Designing a nanobody against a Maritalea phosphotransferase

A histidine on a strand, surrounded by helices and loops that mix leucines with arginines, marked the binding site on the protein-N(Pi)-phosphohistidine--sugar phosphotransferase from Maritalea. Every structure and binding effect described here came from computational prediction rather than a laboratory test.

The target sequence was: MEIAQILASKAIVPCAKVTCKRQLLQLAAERASEVVGLDAHQIFETLKEREQLGSTGLGDGIAIPHGKLKGLDGVHCILIRLEHGIEFEAVDDKPVDLAFVLLAPQGSGADHLKALSRIARLTRTPGLMERLRKMQSAEDIHEFLTREAEETNAA

The starting nanobody was: QVQLQESGGGLVQAGGSLRLSCTASGRTQPFLGMGWFRQAPGKEREFVATVYLLLVEPDYADSVKGRFTISRDNAKNTVYLQMNSLKPEDTAVYYCAAGDDYGGTSEEDYDYWGQGTQVTVSS

Predicted starting complex, target first:
Amino acid sequence: MEIAQILASKAIVPCAKVTCKRQLLQLAAERASEVVGLDAHQIFETLKEREQLGSTGLGDGIAIPHGKLKGLDGVHCILIRLEHGIEFEAVDDKPVDLAFVLLAPQGSGADHLKALSRIARLTRTPGLMERLRKMQSAEDIHEFLTREAEETNAA
Amino acid sequence: QVQLQESGGGLVQAGGSLRLSCTASGRTQPFLGMGWFRQAPGKEREFVATVYLLLVEPDYADSVKGRFTISRDNAKNTVYLQMNSLKPEDTAVYYCAAGDDYGGTSEEDYDYWGQGTQVTVSS
């Protein structure tokens, strides 16, 4: 599963100003609602419920909030880059400034796992996230991730 | 260099229990998936269970569901397999596996493997 297939340019928030995990999840839900046409409150509750079971902050400033939704037509990713890192209870106790928010259809176990694996591999590619953090626009980030996803997948 | 070290294997009577442990060293980032596979003599290695960093629900092979419980301790970079109600069919070498990505139910999803620990269930 290529990240370009699940991450639209309009799903990238390149410069967000939030102060806590709740605000991040709220922003993610609002943007996801615009992308997939589902109710923002429903999306927020799904993300919140998963996060309450344990932080999705995997270290090095990265989090992968996620959840499953009824009525969703496929896997979707929302990318949010924060101006300043926020407390997220990540595994390394560092603030999170990059969130890859993943939404999957109810009952999509295999596709959901594949998307999580793809994002995690991408975020652990040496130097890749540091380059992403230096980009200015959603369009530049989208082109970068599309190109790098093809290169990472080919490897 | 990542290394996985299993422990806790041994001989047990049918109906008994064992707890396997697997500790990863040589890496500070937690693995996204860690799991157990097993291989009985003359058979292919098969999936047993996996637990994920990001997903709450583990995956289990149908043959062990309800009898085995997988868990992890992220602070110790360790995965456990609690095996209850053991049967002679559970006799195998049990291998710990971990991956640089999410893992899953297939051997191909994992990059690092332990040496294995023998579990023998007598009738």
């Amino acid at each position: 599963m290529e990240i370009a297939q699940i991450l639209a340019s309009k799903a990238i928030v390149p410069c967000a100003k939030v102060t806590c995990k709740r605000q991040l999840l709220q922003l993610a839900a609002e943007r996801a609602s615009e992308v997939v046409g589902l109710d923002a409150h429903q999306i927020f509750e799904t993300l919140k419920e998963r996060e309450q079971l344990g932080s999705t902050g995997l270290g090095d400033g990265i989090a992968i909030p996620h959840g499953k939704l009824k009525g969703l037509d496929g896997v979707h990713c929302i990318l949010i880059r924060l101006e300043h890192g926020i407390e997220f209870e990540a595994v390394d106790d560092k603030p999170v400034d990059l969130a890859f928010v993943l939404l999957a259809p109810q009952g999509s176990g295999a596709d959901h796992l594949k998307a999580l694996s793809r994002i995690a591999r991408l975020t652990r590619t040496p130097g890749l996230m540091e380059r992403l953090r230096k980009m200015q626009s959603a369009e530049d980030i989208h082109e970068f991730l599309t190109r790098e996803a093809e290169e990472t997948n080919a490897a | 260099q990542v290394q996985l070290q299993e422990s806790g294997g041994g001989l047990v009577q049918a109906g008994g229990s064992l707890r396997l442990s697997c500790t990863a060293s040589g890496r500070t980032q937690p693995f996204l998936g860690m799991g157990w596979f097993r291989q009985a003599p003359g058979k292919e290695r098969e999936f047993v269970a996996t637990v994920y960093l990001l997903l709450v629900e583990p995956d289990y092979a149908d043959s062990v569901k309800g009898r085995f419980t997988i868990s992890r301790d992220n602070a110790k970079n360790t995965v456990y397999l609690q095996m209850n109600s053991l049967k002679p069919e559970d006799t195998a070498v049990y291998y710990c596996a971990a991956g640089d990505d999410y893992g899953g139910t297939s051997e191909e999803d994992y990059d690092y493997w332990g040496q294995g620990t023998q579990v023998t269930v007598s009738s």

Residues were numbered sequentially along each chain, without an antibody numbering scheme. At the start, the binder's CDR1 loop lay against target Arg124, its CDR2 covered target Leu58 and nearby residues, and its CDR3 met the target helix bearing Ser117 and Arg121. Each candidate was built from and compared with the best design so far, called the parent sequence.

Leu32Phe/Tyr52Leu/Val56Leu was likely a setback. Binder Leu32 had rested against target Ala120 and Arg124, and binder Val56 against target Arg50 and Leu53, while binder Tyr52 had no steady contact. The candidate could not be placed with confidence, so its contacts offered no explanation.

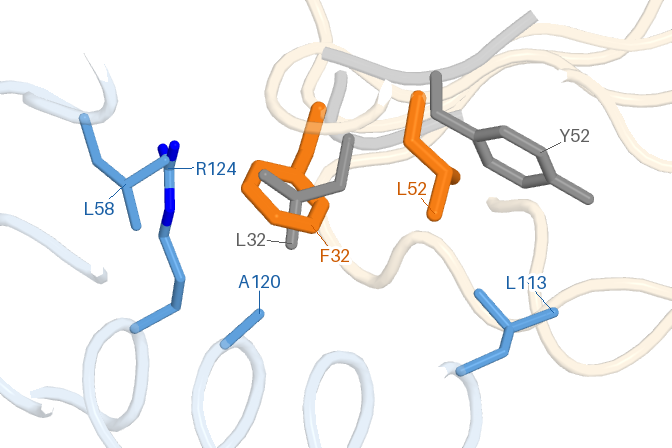
Leu32Phe and Tyr52Leu near target Ala120 and Arg124, with old side chains gray, new ones orange and target residues blue. Each close-up shows one of several predicted models, with close polar atoms joined by dashes; the discussion ignores those that don't recur across predictions.

Predicted affinity for the Gln29Leu/Leu54Ile variant stayed about the same. In CDR1, leucine gave up the glutamine's hydrogen bond to target Asp60 but reached target Asp92. In CDR2, isoleucine kept the backbone hydrogen bonds to target Arg50 and His66, exchanging packing on Leu58 and Leu116 for packing on His66. Gains and losses may have balanced, and the parent sequence stood.

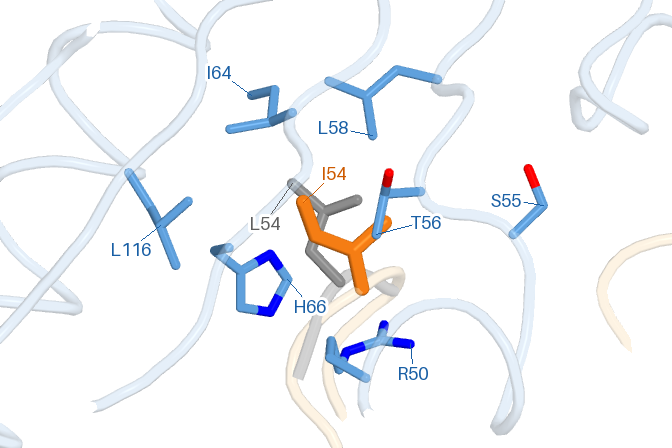
Leu54Ile among target Arg50, Thr56, Leu58, Ile64 and His66.

At first look, Gly104Gln seemed to help predicted binding, and it was carried forward. Neither residue at this CDR3 position touched the target steadily, so contacts did not explain the gain. Replacing a flexible glycine may have steadied the loop.

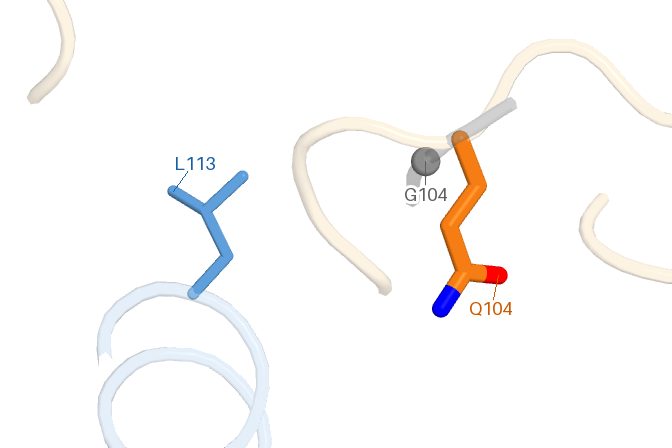
Gly104Gln with target Leu113.

For this binder, Gly103Leu was predicted to be roughly binding-neutral. The CDR3 glycine had only grazed target Leu113, whereas leucine lay against both Leu113 and Lys114. The added contact brought no evident benefit and was not kept.

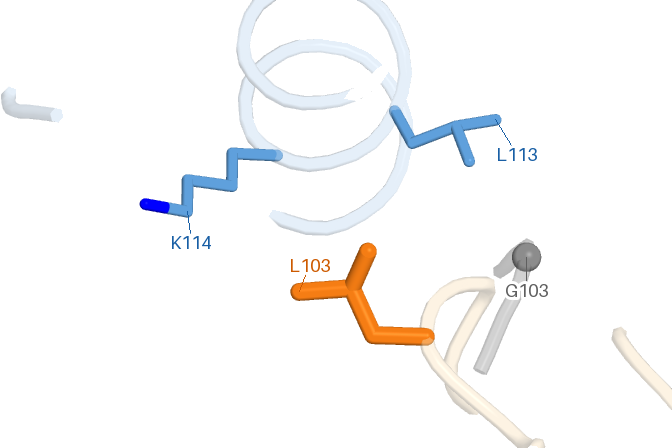
Gly103Leu beside target Leu113 and Lys114.

Bearing Gln29Trp/Pro30Asp/Leu32Val, the binder was predicted to bind much less strongly. Binder Asp30 formed a salt bridge with target Arg124, but the proline's backbone hydrogen bond to that arginine and its packing on target Val91 disappeared. Binder Trp29 left Arg124, and the shorter Val32 scarcely reached target Ala120. One new charge pair apparently could not replace the fit of CDR1.

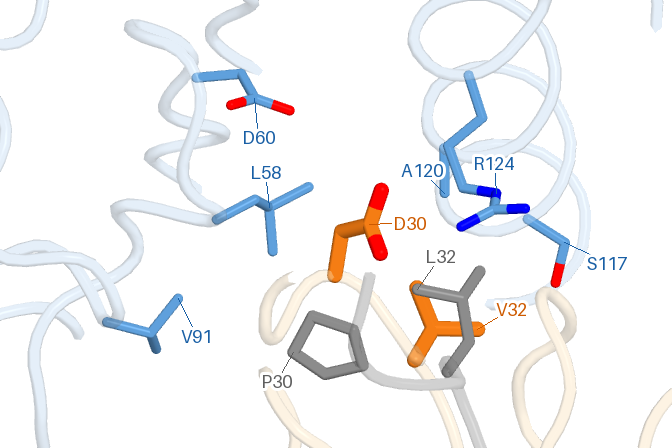
Pro30Asp and Leu32Val near target Val91, Ala120 and Arg124.

The modelled interface for Leu53Ile/Leu54Pro/Tyr102Pro was far worse than that of the parent sequence. Binder Leu53 and Leu54 had covered target Leu58, and binder Tyr102 had lain along target Leu113, Leu116 and Ser117. No reliable pose emerged. Proline restricts the backbone and lacks an amide hydrogen, so it may have distorted either loop.

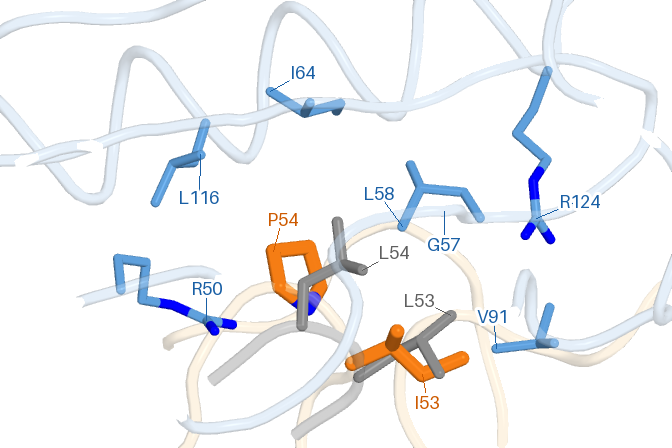
Leu54Pro and Leu53Ile near target Arg50, Leu58 and Ile64.

Leu54Phe/Val56Asp/Tyr102Leu was likely a large setback. Binder Phe54 reached target His66 and Leu116 but lost Thr56 and Ile64. Binder Asp56, despite its complementary charge, lost the valine's contact with target Arg50, and binder Leu102 no longer reached target Leu113. A new salt bridge from binder Asp111 to target Arg121 did not rescue the candidate, suggesting that the lost packing mattered more.

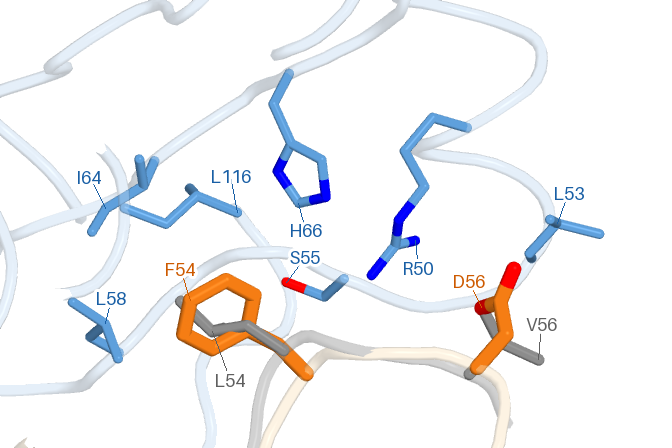
Leu54Phe and Val56Asp among target Arg50, Leu53, Leu58, Ile64 and His66.

Predicted affinity for the Leu53Ile variant went down. Both side chains at this CDR2 position touched target Leu58. Elsewhere, binder Leu54 gained target His66 and Leu116, while binder Tyr102 lost Leu116. These shifts did not clearly explain the decline, but showed that even an isomer could rearrange neighboring contacts.

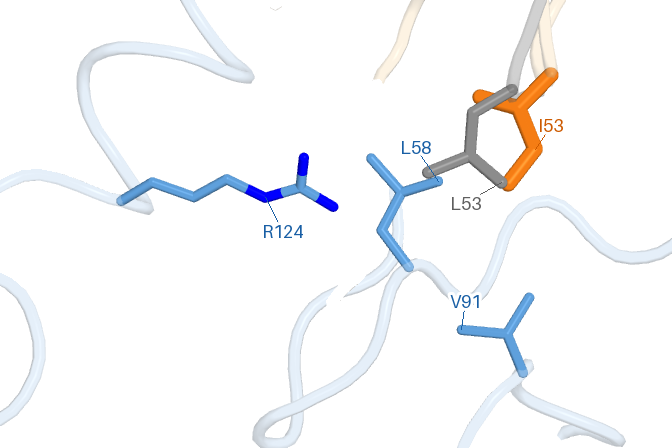
Leu53Ile near target Leu58 and Val91.

On inspection, Leu54Ile/Tyr102Phe seemed to help predicted binding, and both substitutions entered the parent sequence. Binder Ile54 preserved the leucine's backbone hydrogen bond to target Arg50 and its packing on Thr56, Leu58 and Ile64. Binder Phe102 traded target Leu113 for Ala120 and added a backbone hydrogen bond to Ser117, while binder Leu53 gained target Val91. A ring without the hydroxyl may have suited this largely nonpolar helix face, although neither substitution was tested alone.

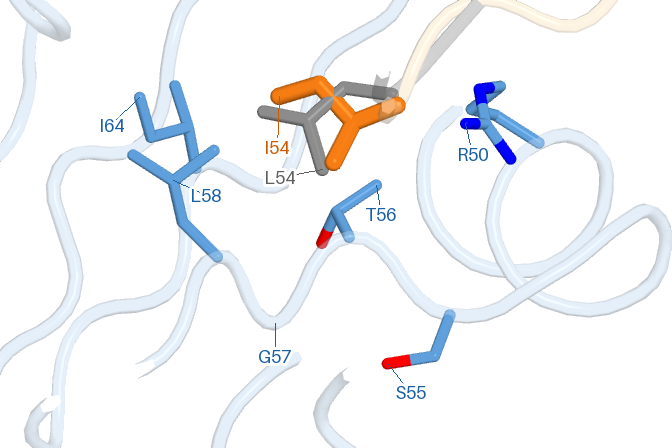
Leu54Ile among target Arg50, Thr56, Leu58 and Ile64.

For this binder, Gln29Leu/Leu53Ala was predicted to hinder binding. Binder Leu29 added target Gly59, Asp60 and Asp92 to the existing contact with Arg124, and binder Leu32 gained target Leu58. The small Ala53, however, lost the leucine's hold on target Leu58 and Val91, which may have outweighed those gains.

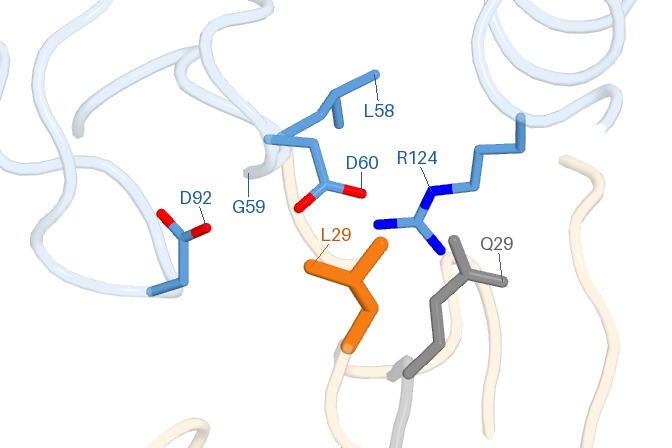
Gln29Leu near target Gly59, Asp60, Asp92 and Arg124.

Bearing the Ile54Trp substitution, the binder was expected to bind far less strongly. Tryptophan kept the isoleucine's packing partners and added target His66, but lost the backbone hydrogen bond to target Arg50. Binder Leu53 also came off target Leu58, and binder Val56 off target Arg50 and Leu53. The bulky ring probably pushed CDR2 out of place.

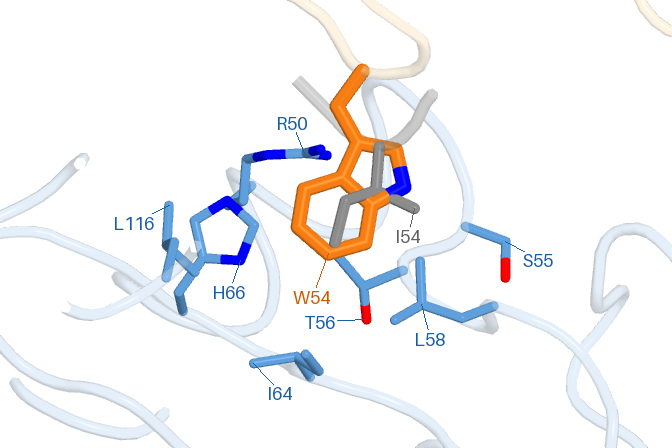
Ile54Trp among target Arg50, Thr56, Leu58, Ile64 and His66.

The modelled interface for Pro30Val/Leu55Ile was about equal to that of the parent sequence, which was retained. Binder Val30 preserved the backbone hydrogen bond to target Arg124 and added packing on Val91. Binder Ile55 settled against target Leu116, which the leucine had only brushed. Both positions appeared to tolerate these nonpolar replacements.

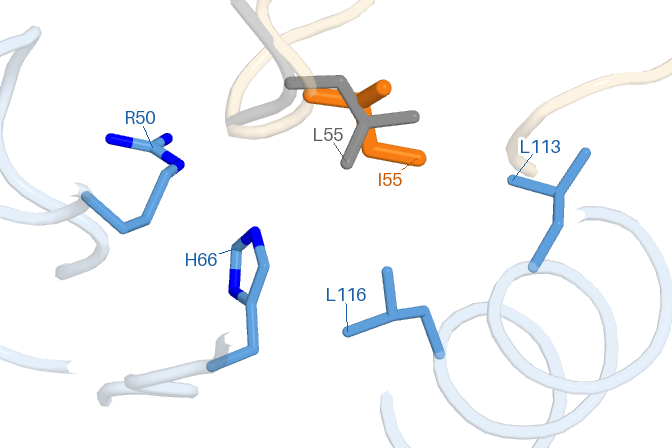
Leu55Ile near target Arg50, His66, Leu113 and Leu116.

Gln29Leu/Leu53Ala/Gly99Lys was likely an improvement, and all three substitutions were carried forward. Binder Leu29 again spread across target Gly59, Asp60, Asp92 and Arg124, while binder Ala53 only grazed target Val91. The backbone hydrogen bond to target Arg50 passed from binder Ile54 to Leu55. Because the other two substitutions had fared worse without it, Gly99Lys made the difference in this background. Neither glycine nor lysine touched the target steadily there, so the effect was presumably indirect, perhaps through the shape of CDR3.

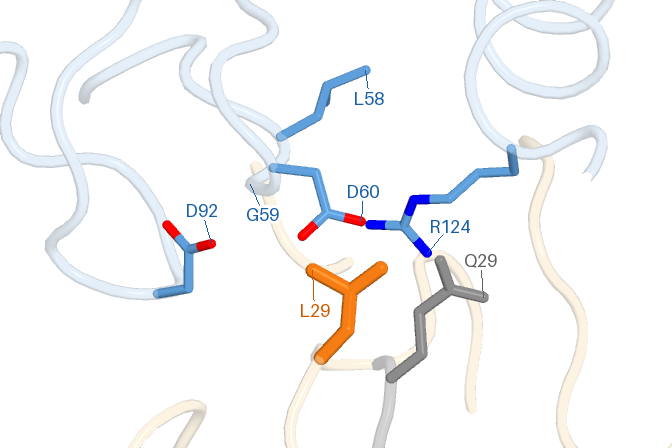
Gln29Leu with target Leu58, Gly59, Asp60, Asp92 and Arg124.

Predicted affinity for the Leu32Phe/Phe102Leu/Gly103Tyr variant fell sharply. Binder Phe32 kept the leucine's partners, target Leu58, Ala120 and Arg124, and binder Tyr103 gained packing on target Leu113 and Lys114. Binder Leu102 held target Leu116 and Ser117 but lost Ala120. That loss seemed small for such a decline, so crowding by the new rings may have contributed.

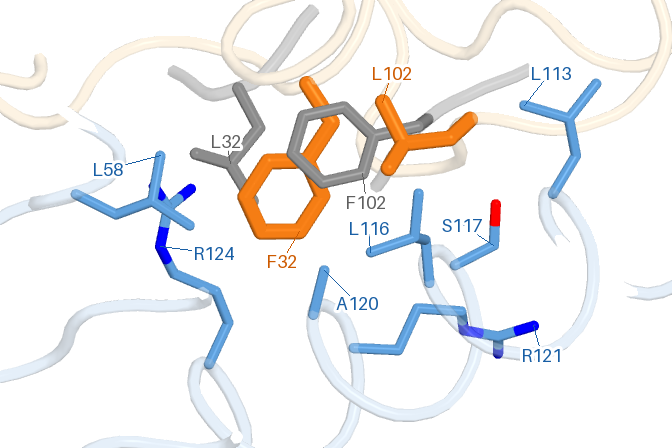
Phe102Leu and Leu32Phe near target Leu58, Leu116, Ser117, Ala120 and Arg124.

At first look, Asp101Ser seemed to hurt predicted binding. The CDR3 aspartate had touched target Ser117 and formed a salt bridge with Arg121. Serine still touched the arginine but lost the other two interactions, apparently with nothing to compensate.

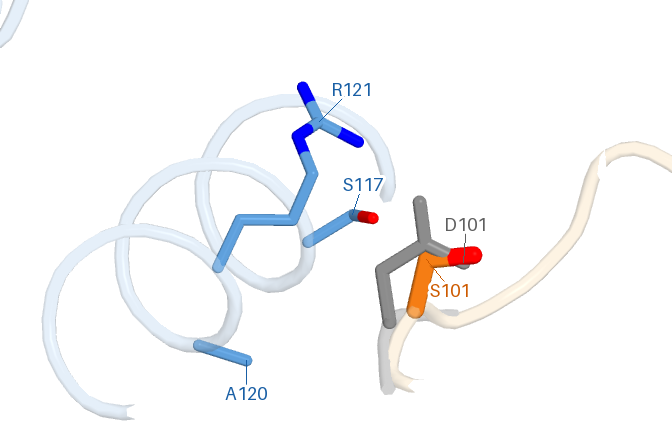
Asp101Ser beside target Ser117 and Arg121.

For this binder, Leu29Gln/Phe31Pro/Asp101Tyr was predicted to help binding, and it became the parent sequence. Binder Gln29 recovered its hydrogen bond to target Asp60, while Pro31, like the phenylalanine, only skimmed target Arg124. Binder Tyr101 gave up the salt bridge and hardly touched target Ser117 or Arg121, so that bridge was not indispensable. Binder Ile54 regained target Ile64 and took back the Arg50 hydrogen bond, and binder Val56 returned to Arg50. Proline may have stiffened CDR1, but no single substitution could be credited.

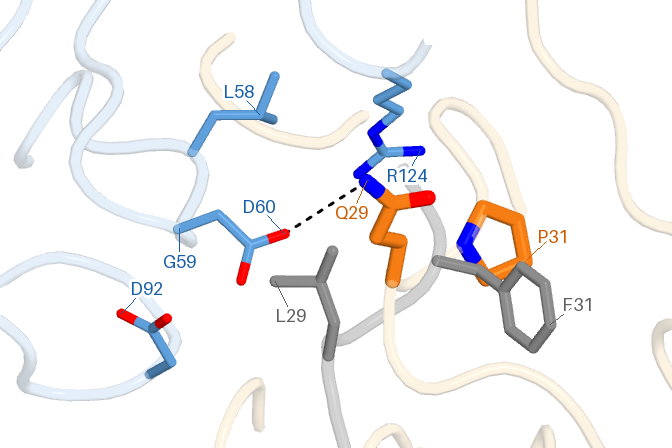
Leu29Gln and Phe31Pro near target Asp60 and Arg124.

That candidate was the best overall, with a confidently modelled interface and predicted binding far better than at the start. It carried Phe31Pro/Leu53Ala/Leu54Ile/Gly99Lys/Asp101Tyr/Tyr102Phe/Gly104Gln.

Its sequence was: QVQLQESGGGLVQAGGSLRLSCTASGRTQPPLGMGWFRQAPGKEREFVATVYAILVEPDYADSVKGRFTISRDNAKNTVYLQMNSLKPEDTAVYYCAAKDYFGQTSEEDYDYWGQGTQVTVSS

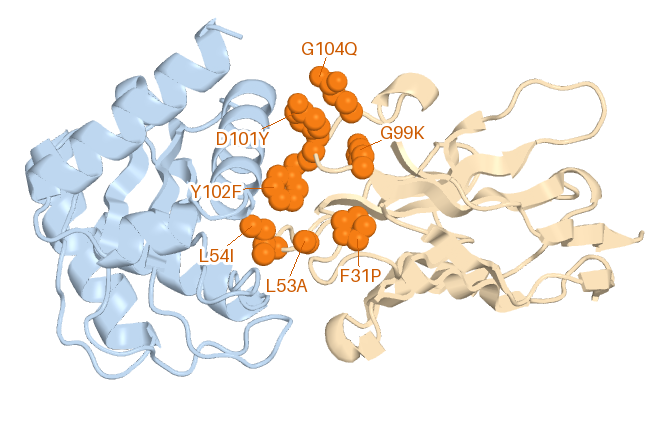
The whole final complex, with the target pale blue, the binder pale orange and side chains that differ from the start as orange spheres.

In CDR2, the predictions favored isoleucine or leucine at binder position 54, against target Thr56, Leu58 and Ile64, with a backbone hydrogen bond to Arg50 and binder Val56 packed alongside. In CDR3, they favored phenylalanine at 102 against target Leu116 and Ser117, with binder Asp100 bonding to target Arg121 and Arg124. In CDR1, they favored glutamine at 29 for target Asp60, a backbone hydrogen bond from position 30 to target Arg124, and leucine at 32. Replacing the glycines at binder positions 99 and 104 also helped in the models, without steady target contact.

The predictions disfavored tryptophan at binder position 54 and, as single changes, isoleucine at 53 and serine at 101. With less certainty, since they appeared only in combinations, they disfavored phenylalanine or proline at 54, leucine or proline at 102, phenylalanine or valine at 32, and aspartate at 30 or 56.